# Fitting a nanobody to a charged helix and a strand edge

This site on an Archaeoglobales secondary thiamine-phosphate synthase enzyme poses a mixed chemical problem. A helix crowded with both positive and negative charges lies beside a strand offering backbone hydrogen bonds and valine side chains, and one nanobody has to suit both.

Target sequence: MIKVVEVELDTNEMADITDEVRRFVKESGKDEGAVLVFSKGSTGAVTTIEYEPGLKKDFPRVMERIAPYDDYYEHHKTWGDDNGSSHVKSAIVGTSLVVPFKNGELLLGTWQQIVVINFDTRRRRREVILQLLQAL

Starting nanobody: QVQLQESGGGLVQAGGSLRLSCAASGSLASIDSVGWYRQAPGKEREQVAGIVSDRIRVYADSVKGRFTISRDNDTVYLQMNSLKPEDTAVYYCAATEKSPSDPRKETDYWGQGTQVTVSS

Modelled complex:
């Protein structure tokens, strides 16, 4: 069972998609299993974070410190673009999660939301693949 | 209270296009998500497409790239291109309202449905 979530995001913007994952599990009719959450592309990411105004500002600020846009990247010689930092940020955070569920409920912590992030240097329509993983 | 009415269904040949419309009476301002579901004979109802916000859309894998959901104020559209016989179903407009006091508590509103038939 596969569903696609499209999210319009500016550079360094994140969106909480936890409710979409919950609805996906509900629509599956399964009581337990896991959901693969996969951010399609090499300049986007998925992770979990508390989705609150402070961390929404802190996270991109820290990521910019780790892989500054205004730094030297060999990537720019290969393709003639300016998004080397975007690829590095995506690789550091990661592009997939697996979230277990039981009794039809995601096994998330109270302050844990599933977020998709756009690290590209321009606004993107990011695609997130939700795929049901069943126990054998 | 929200009332939903579908239009634009009908008979179309495979490879053709249809555009479904859903008019809402009442305000959609309190609605968390709006979208389209379908049910073919002998099958469970499935979500086809949804709008959760001005920036979040959801599609079933089977229609991704062929169907496009959009919204203009209180009207929700489903543009259906490259239609296949497998797309034959009753299509329902739906809206979901979350309780302000408990966001996990949802109320669903449904339209009456519109038949879409894709013939070869």
């Amino acid at each position: 069972m596969i569903k696609v979530v499209e999210v319009e995001l500016d550079t360094n913007e994140m969106a909480d998609i936890t409710d979409e994952v919950r609805r996906f599990v509900k629509e599956s009719g399964k009581d337990e299993g896991a959901v693969l959450v996969f951010s399609k592309g090499s300049t986007g990411a998925v992770t979990t974070i508390e989705y609150e105004p402070g961390l929404k500002k802190d996270f991109p600020r820290v990521m910019e410190r780790i892989a500054p846009y205004d730094d030297y990247y060999e990537h720019h010689k290969t393709w003639g673009d300016d998004n080397g930092s975007s690829h590095v940020k995506s690789a550091i955070v990661g592009t997939s999660l697996v979230v277990p569920f039981k009794n039809g409920e995601l096994l998330l912590g109270t302050w844990q939301q599933i977020v998709v992030i756009n690290f590209d240097t321009r606004r993107r329509r990011r695609e997130v693949i939700l795929q049901l993983l069943q126990a054998l | 209270q929200v009332q939903l009415q579908e239009s634009g269904g009908g008979l179309v040949q495979a490879g053709g296009s249809l555009r479904l419309s859903c008019a809402a009476s009442g305000s959609l301002a309190s609605i968390d998500s709006v979208g389209w579901y379908r049910q073919a004979p002998g099958k469970e109802r499935e979500q086809v497409a949804g709008i959760v916000s001005d920036r979040i859309r959801v599609y079933a894998d089977s229609v991704k790239g062929r169907f496009t959901i959009s919204r203009d104020n209180d009207t929700v559209y489903l543009q259906m291109n490259s239609l296949k016989p497998e797309d034959t179903a009753v299509y329902y407009c739906a809206a979901t309202e979350k309780s302000p006091s408990d966001p996990r508590k949802e109320t669903d509103y449904w339209g009456q449905g519109t038949q879409v038939t894709v013939s070869s």

All structures and outcomes here are model predictions, with no experiment behind them. Numbering is sequential along each chain rather than by an antibody scheme, and residues belong to the nanobody unless assigned to the target.

## Trial 1: R104K and E106M

According to the structural model, R104K with E106M left binding essentially unaffected, and the starting design was kept. Lys104 remained beside the like-charged target Arg22. Met106 gave up the salt bridge to target Arg23, but Thr96 gained a hydrogen bond there, perhaps compensating.

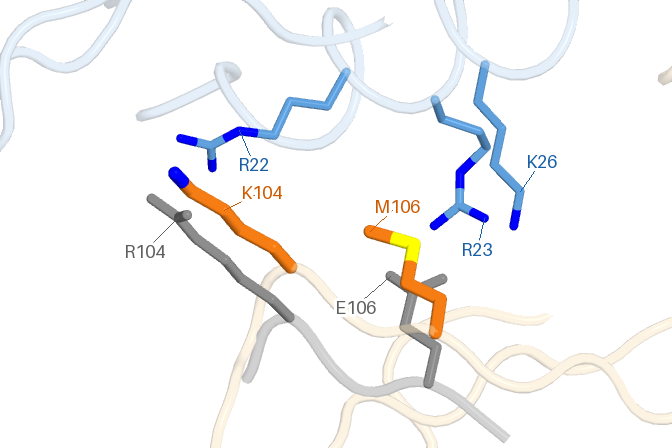
R104K and E106M near target Arg22, Arg23 and Lys26, with old side chains gray, new ones orange and target residues blue. Throughout, dashed lines are the polar contacts of just the one model drawn; the description keeps to bonds found in a majority of the models.

## Trial 2: V52S and S99D

Carrying V52S and S99D, the modelled complex appeared more stable and became the best design so far. In CDR2, Val52 had packed against target Glu20, whereas serine hydrogen-bonded to it, a plausible advantage beside a carboxylate. Position 99 made no lasting contact, but neither mutation was tested alone.

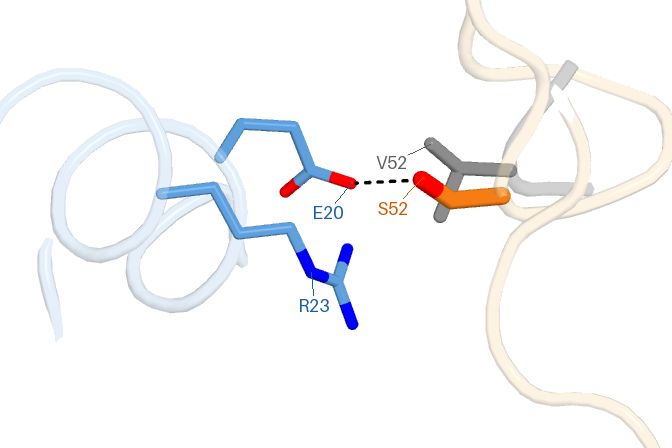
V52S with target Glu20 and Arg23.

## Trial 3: R55K and K98D

The R55K and K98D variant was predicted to bind less well than the best design so far and was dropped. Arg55 had touched target Glu8, Glu13, Met14, Ala15 and Tyr51; lysine kept the charge but none of those contacts. Asp98 lost the salt bridge to target Asp19, so either change could have been responsible.

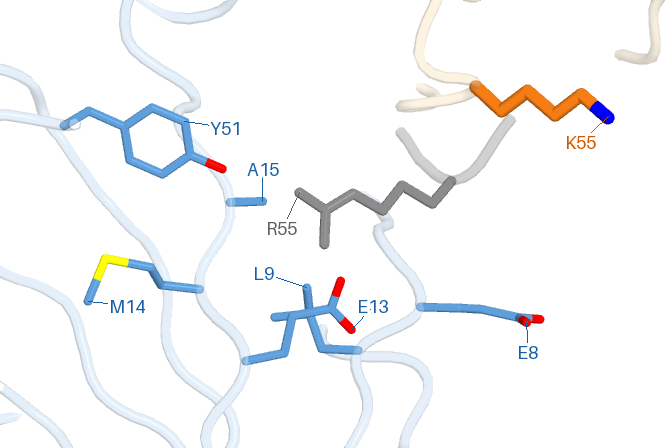
R55K with target Glu8, Glu13, Met14, Ala15 and Tyr51.

## Trial 4: R55G and K98S

In the model, R55G with K98S greatly decreased binding and was discarded. The same contacts disappeared, this time with both positive charges removed. Glycine may also have loosened CDR2, although the contacts did not explain the steeper fall.

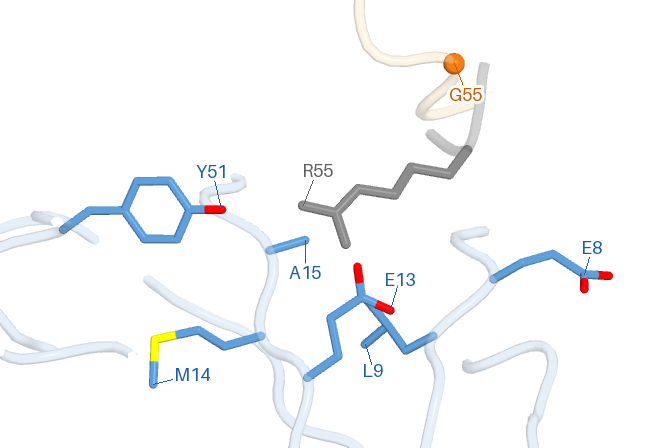
R55G with target Glu8, Glu13, Met14, Ala15 and Tyr51.

## Trial 5: I56N, R57Y, V58L and Y59V

With I56N, R57Y, V58L and Y59V, the predicted complex appeared far less stable, and the variant was abandoned. The original stretch paired its backbone with target Val4 and Glu6, while Ile56 and Val58 covered target Val7 and Val5. The variant could not be placed reliably, leaving the individual effects unknown.

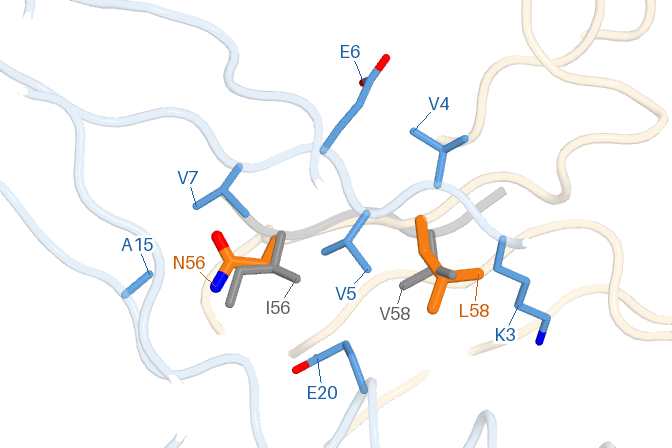
I56N and V58L laid onto the earlier design's pose, near target Lys3, Val5, Val7 and Glu20.

## Trial 6: S52E and R57Y

The S52E and R57Y variant showed inferior computed binding and was dropped. Tyr57 preserved the backbone hydrogen bond to target Glu6. Glu52 reached target Arg23, but replaced the hydrogen bond to target Glu20 with a like-charge encounter that may have outweighed the new salt bridge.

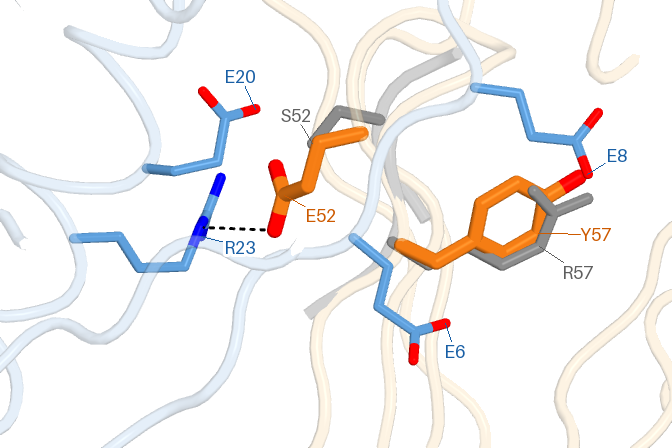
R57Y and S52E with target Glu6, Glu8, Glu20 and Arg23.

## Trial 7: I56T and R104S

According to the model, I56T with R104S sharply decreased binding, and neither was retained. The smaller, polar Thr56 lost isoleucine's packing against target Val7, and neighboring Arg55 shed several contacts. Arg104 had only grazed the target at this stage, making position 56 the likelier cause.

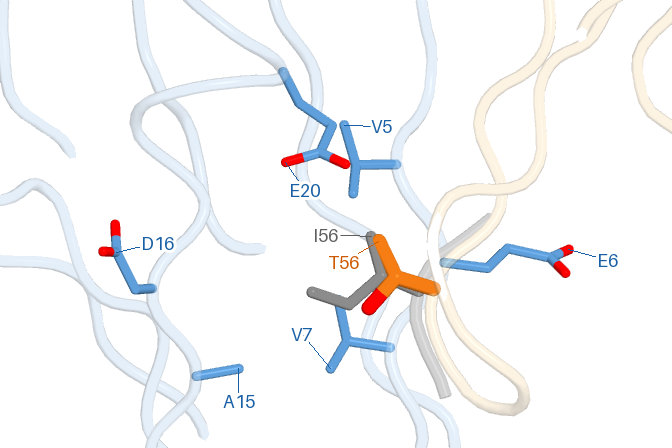
I56T with target Val5, Val7 and Glu20.

## Trial 8: I56V and Y59R

Carrying I56V and Y59R, the modelled complex appeared less stable and was set aside. Val56 still touched target Val7 and Glu20, though with one carbon fewer. Arg59 added salt bridges to target Glu6 and Glu127, but Lys64, which already paired with both, lost its packing. The two positive side chains may have competed.

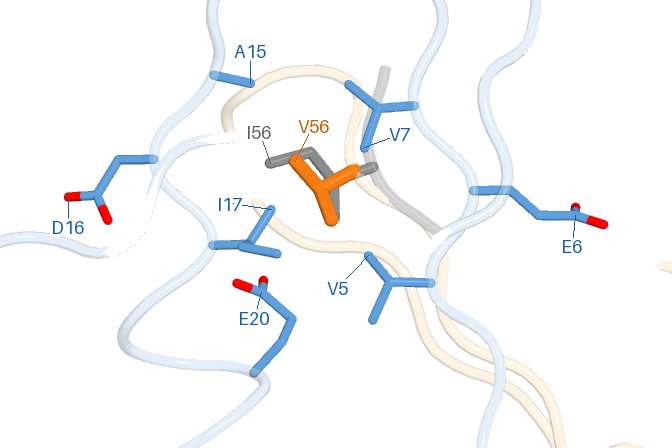
I56V with target Val7, Ile17 and Glu20.

## Trial 9: L28T, S33A, T96I and E106D

The variant combining L28T, S33A, T96I and E106D had superior predicted binding and became the best design so far. In CDR3, Ile96 newly packed against target Arg23. The shorter Asp106 bridged target Arg22 and Arg23 instead of Arg23 and Lys26, while Arg104 gained a backbone hydrogen bond to target Arg22 and a salt bridge to target Glu105. The CDR1 contacts were unchanged, suggesting that CDR3 contributed most.

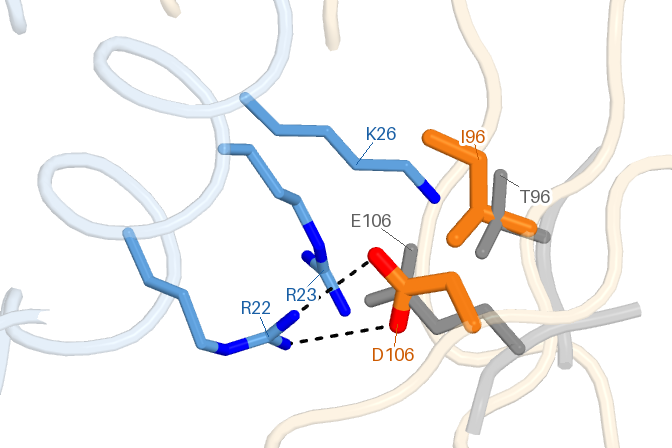
E106D and T96I with target Arg22, Arg23 and Lys26.

## Trial 10: Y59F and D106L

In the model, Y59F with D106L decreased binding and was not adopted. Phe59 kept tyrosine's contacts. Leu106 traded both arginine salt bridges for packing against target Lys26, and Arg104 lost its backbone hydrogen bond, probably a poor exchange on so charged a surface.

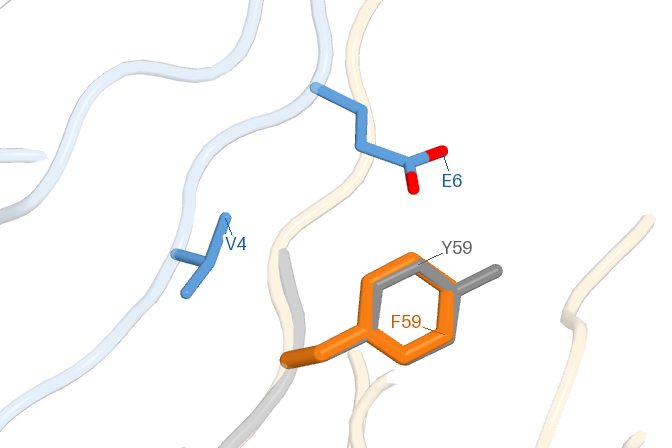
Y59F with target Val4 and Glu6.

## Trial 11: D32Y and D106E

With D32Y and D106E, the predicted complex appeared about as stable as the best design so far, which stayed in place. Tyr32 packed against target Asp19, where aspartate had only brushed target Arg23. Glu106 returned to target Arg23 and Lys26, suggesting that either acid could serve in this setting.

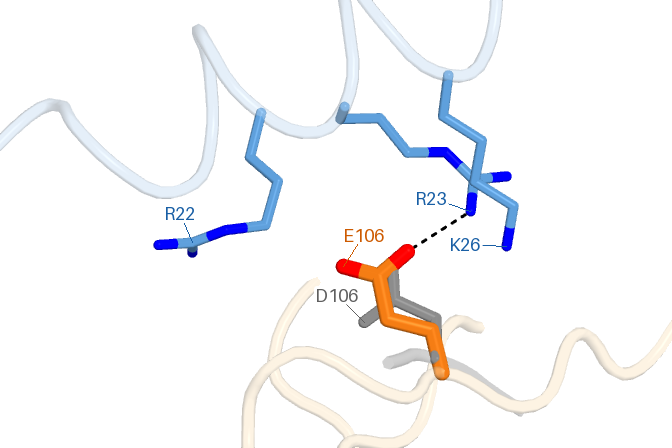
D106E with target Arg22, Arg23 and Lys26.

## Trial 12: A33D and R104D

The A33D and R104D variant had far inferior predicted binding and was discarded. Ala33 had lain near target Arg23, and Arg104 had paired with target Glu105. An aspartate at 104 might repel that glutamate, but without a dependable pose this remained conjecture.

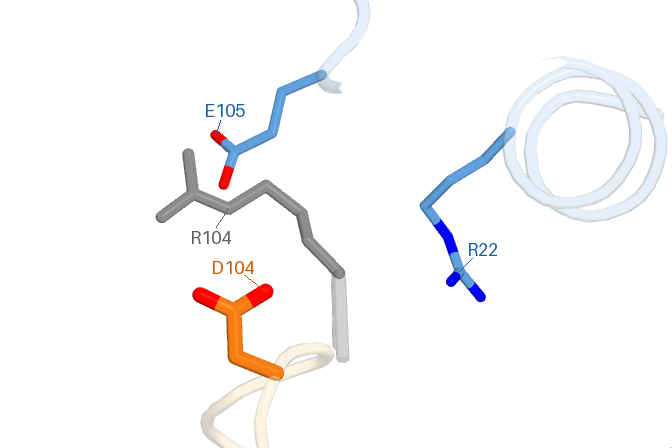
R104D laid onto the earlier design's pose, beside target Arg22 and Glu105.

## Trial 13: D54K and D108I

According to the model, D54K with D108I increased binding, giving a new best design so far. Position 54 had no persistent contact before or after, and Ile108 lost aspartate's glancing contact with target Lys26. Ser52 lost its hydrogen bond to target Glu20, and Arg55 its hold on target Glu8. The contacts did not explain the gain.

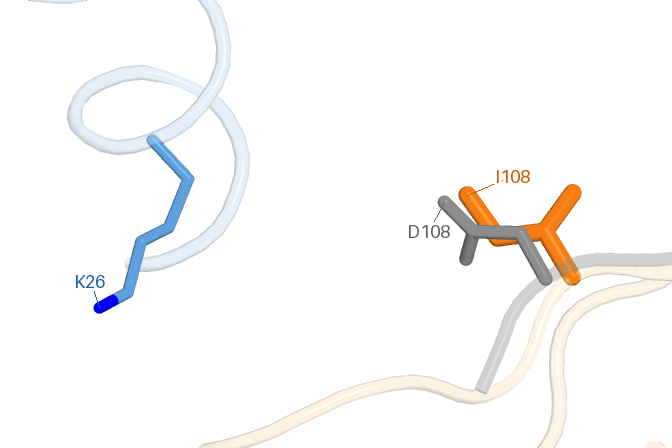
D108I near target Lys26.

## Trial 14: R104Y and D106H

Carrying R104Y and D106H, the modelled complex appeared less stable and was dropped. Tyr104 hydrogen-bonded to target Arg22 and the backbone of target Leu106, while His106 packed against target Arg23. These contacts apparently could not replace the salt bridges lost at both positions.

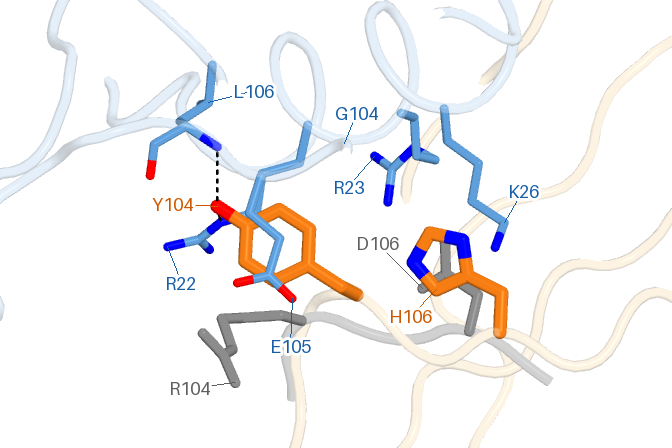
R104Y and D106H with target Arg22, Arg23, Glu105 and Leu106.

## Trial 15: R104G and D106T

The R104G and D106T variant showed inferior computed binding and was set aside. Gly104 merely skimmed target Lys26, and Thr106 held no lasting contact. Losing the salt bridges to target Glu105, Arg22 and Arg23 again offered a likely explanation.

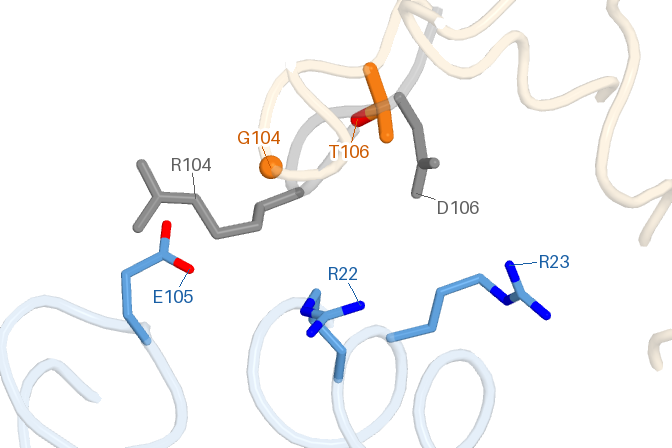
R104G and D106T with target Arg22, Arg23 and Glu105.

## Trial 16: S30I and I96F

In the model, S30I with I96F left binding about the same, so neither was carried forward. Position 30 stayed out of the interface. Phe96 packed against target Arg23, which Ile96 by then touched only lightly, but the extra bulk brought no evident benefit.

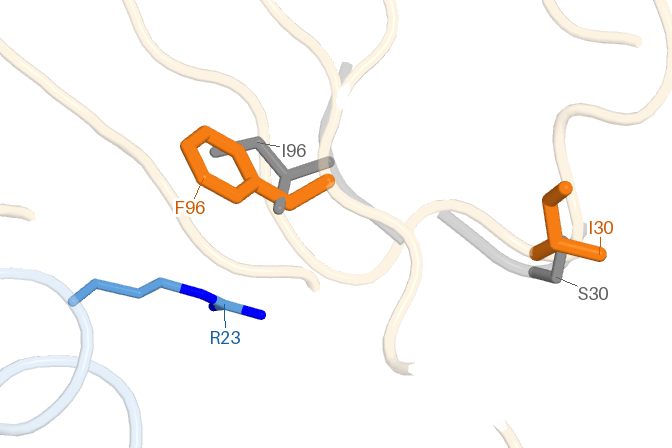
I96F and S30I with target Arg23.

## Trial 17: P103Y and K105Q

With P103Y and K105Q, the predicted complex appeared much less stable, and the variant was dropped. Both original residues had only brushed target Arg22. Gln105 made no lasting contact, while Tyr103 packed against target Arg22 and Glu105. Arg104 and Asp106 lost their bonds to that arginine, suggesting that the larger ring or the missing proline had reshaped the loop.

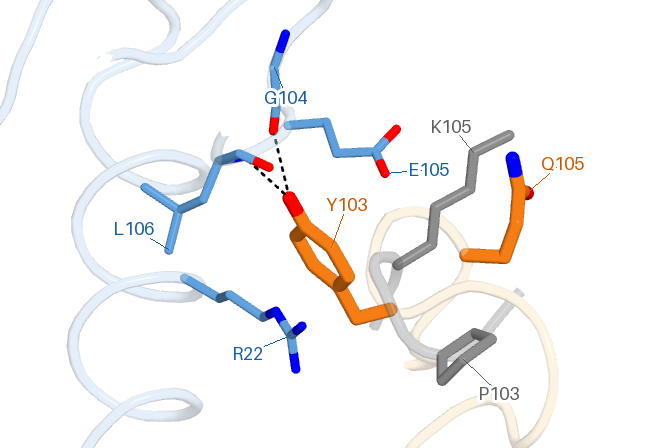
P103Y and K105Q, with the old nanobody laid onto the new pose, near target Arg22, Gly104, Glu105 and Leu106.

## Trial 18: R57E and K98N

The R57E and K98N variant had far inferior predicted binding and was discarded. Glu57 kept its backbone hydrogen bond and reached target Arg125, but placed a negative charge beside target Glu6. Asn98 exchanged the salt bridge to target Asp19 for hydrogen bonds, and Asp32 lost its bridge to target Arg23. Any of these could have contributed.

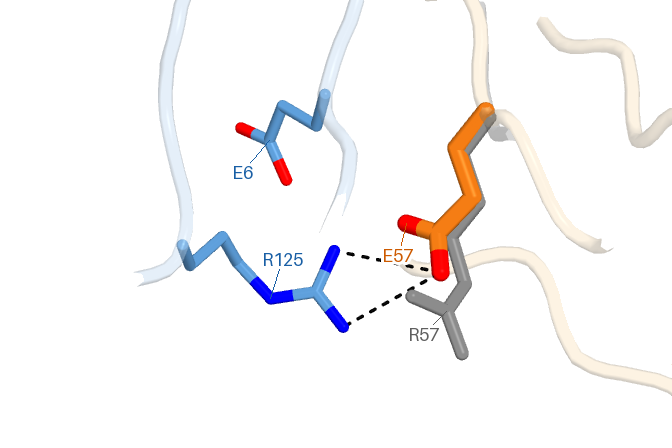
R57E with target Glu6 and Arg125.

## What this target wants from a binder

The best design overall came from trial 13 and carried L28T, S33A, V52S, D54K, T96I, S99D, E106D and D108I. Its interface was confidently modelled, and its predicted binding far exceeded that of the start.

Final nanobody: QVQLQESGGGLVQAGGSLRLSCAASGSTASIDAVGWYRQAPGKEREQVAGISSKRIRVYADSVKGRFTISRDNDTVYLQMNSLKPEDTAVYYCAAIEKDPSDPRKDTIYWGQGTQVTVSS

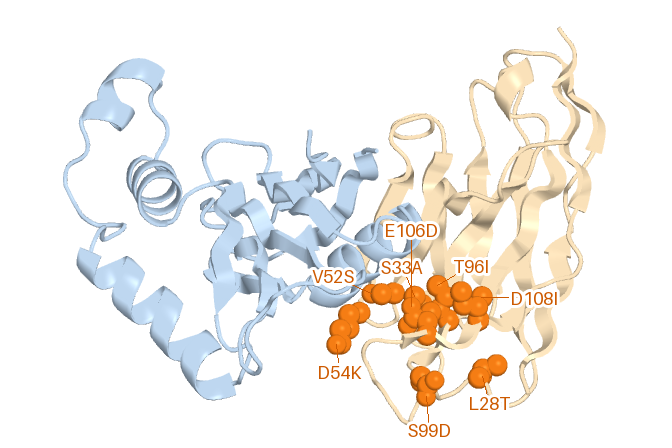
The final complex, with the target pale blue, the nanobody pale orange and side chains differing from the start as orange spheres.

Along the strand, the predictions favored backbone pairing from positions 57, 59 and 61, hydrophobic packing from Ile56 and Val58, and Lys64 against target Glu6 and Glu127. Around the helix, they favored matched charges: Lys98 for target Asp19, Arg104 for target Glu105, and an acid at 106 for target Arg23 and its basic neighbors. The acid seemed to matter more once CDR3 had settled against target Arg22 in trial 9.

The predictions argued against shrinking Ile56, placing acids at 52, 57 or 104, removing the positive charge at 98, or altering Pro103 and Lys105 together. Because mutations always came in groups, these preferences remain inferences about individual positions.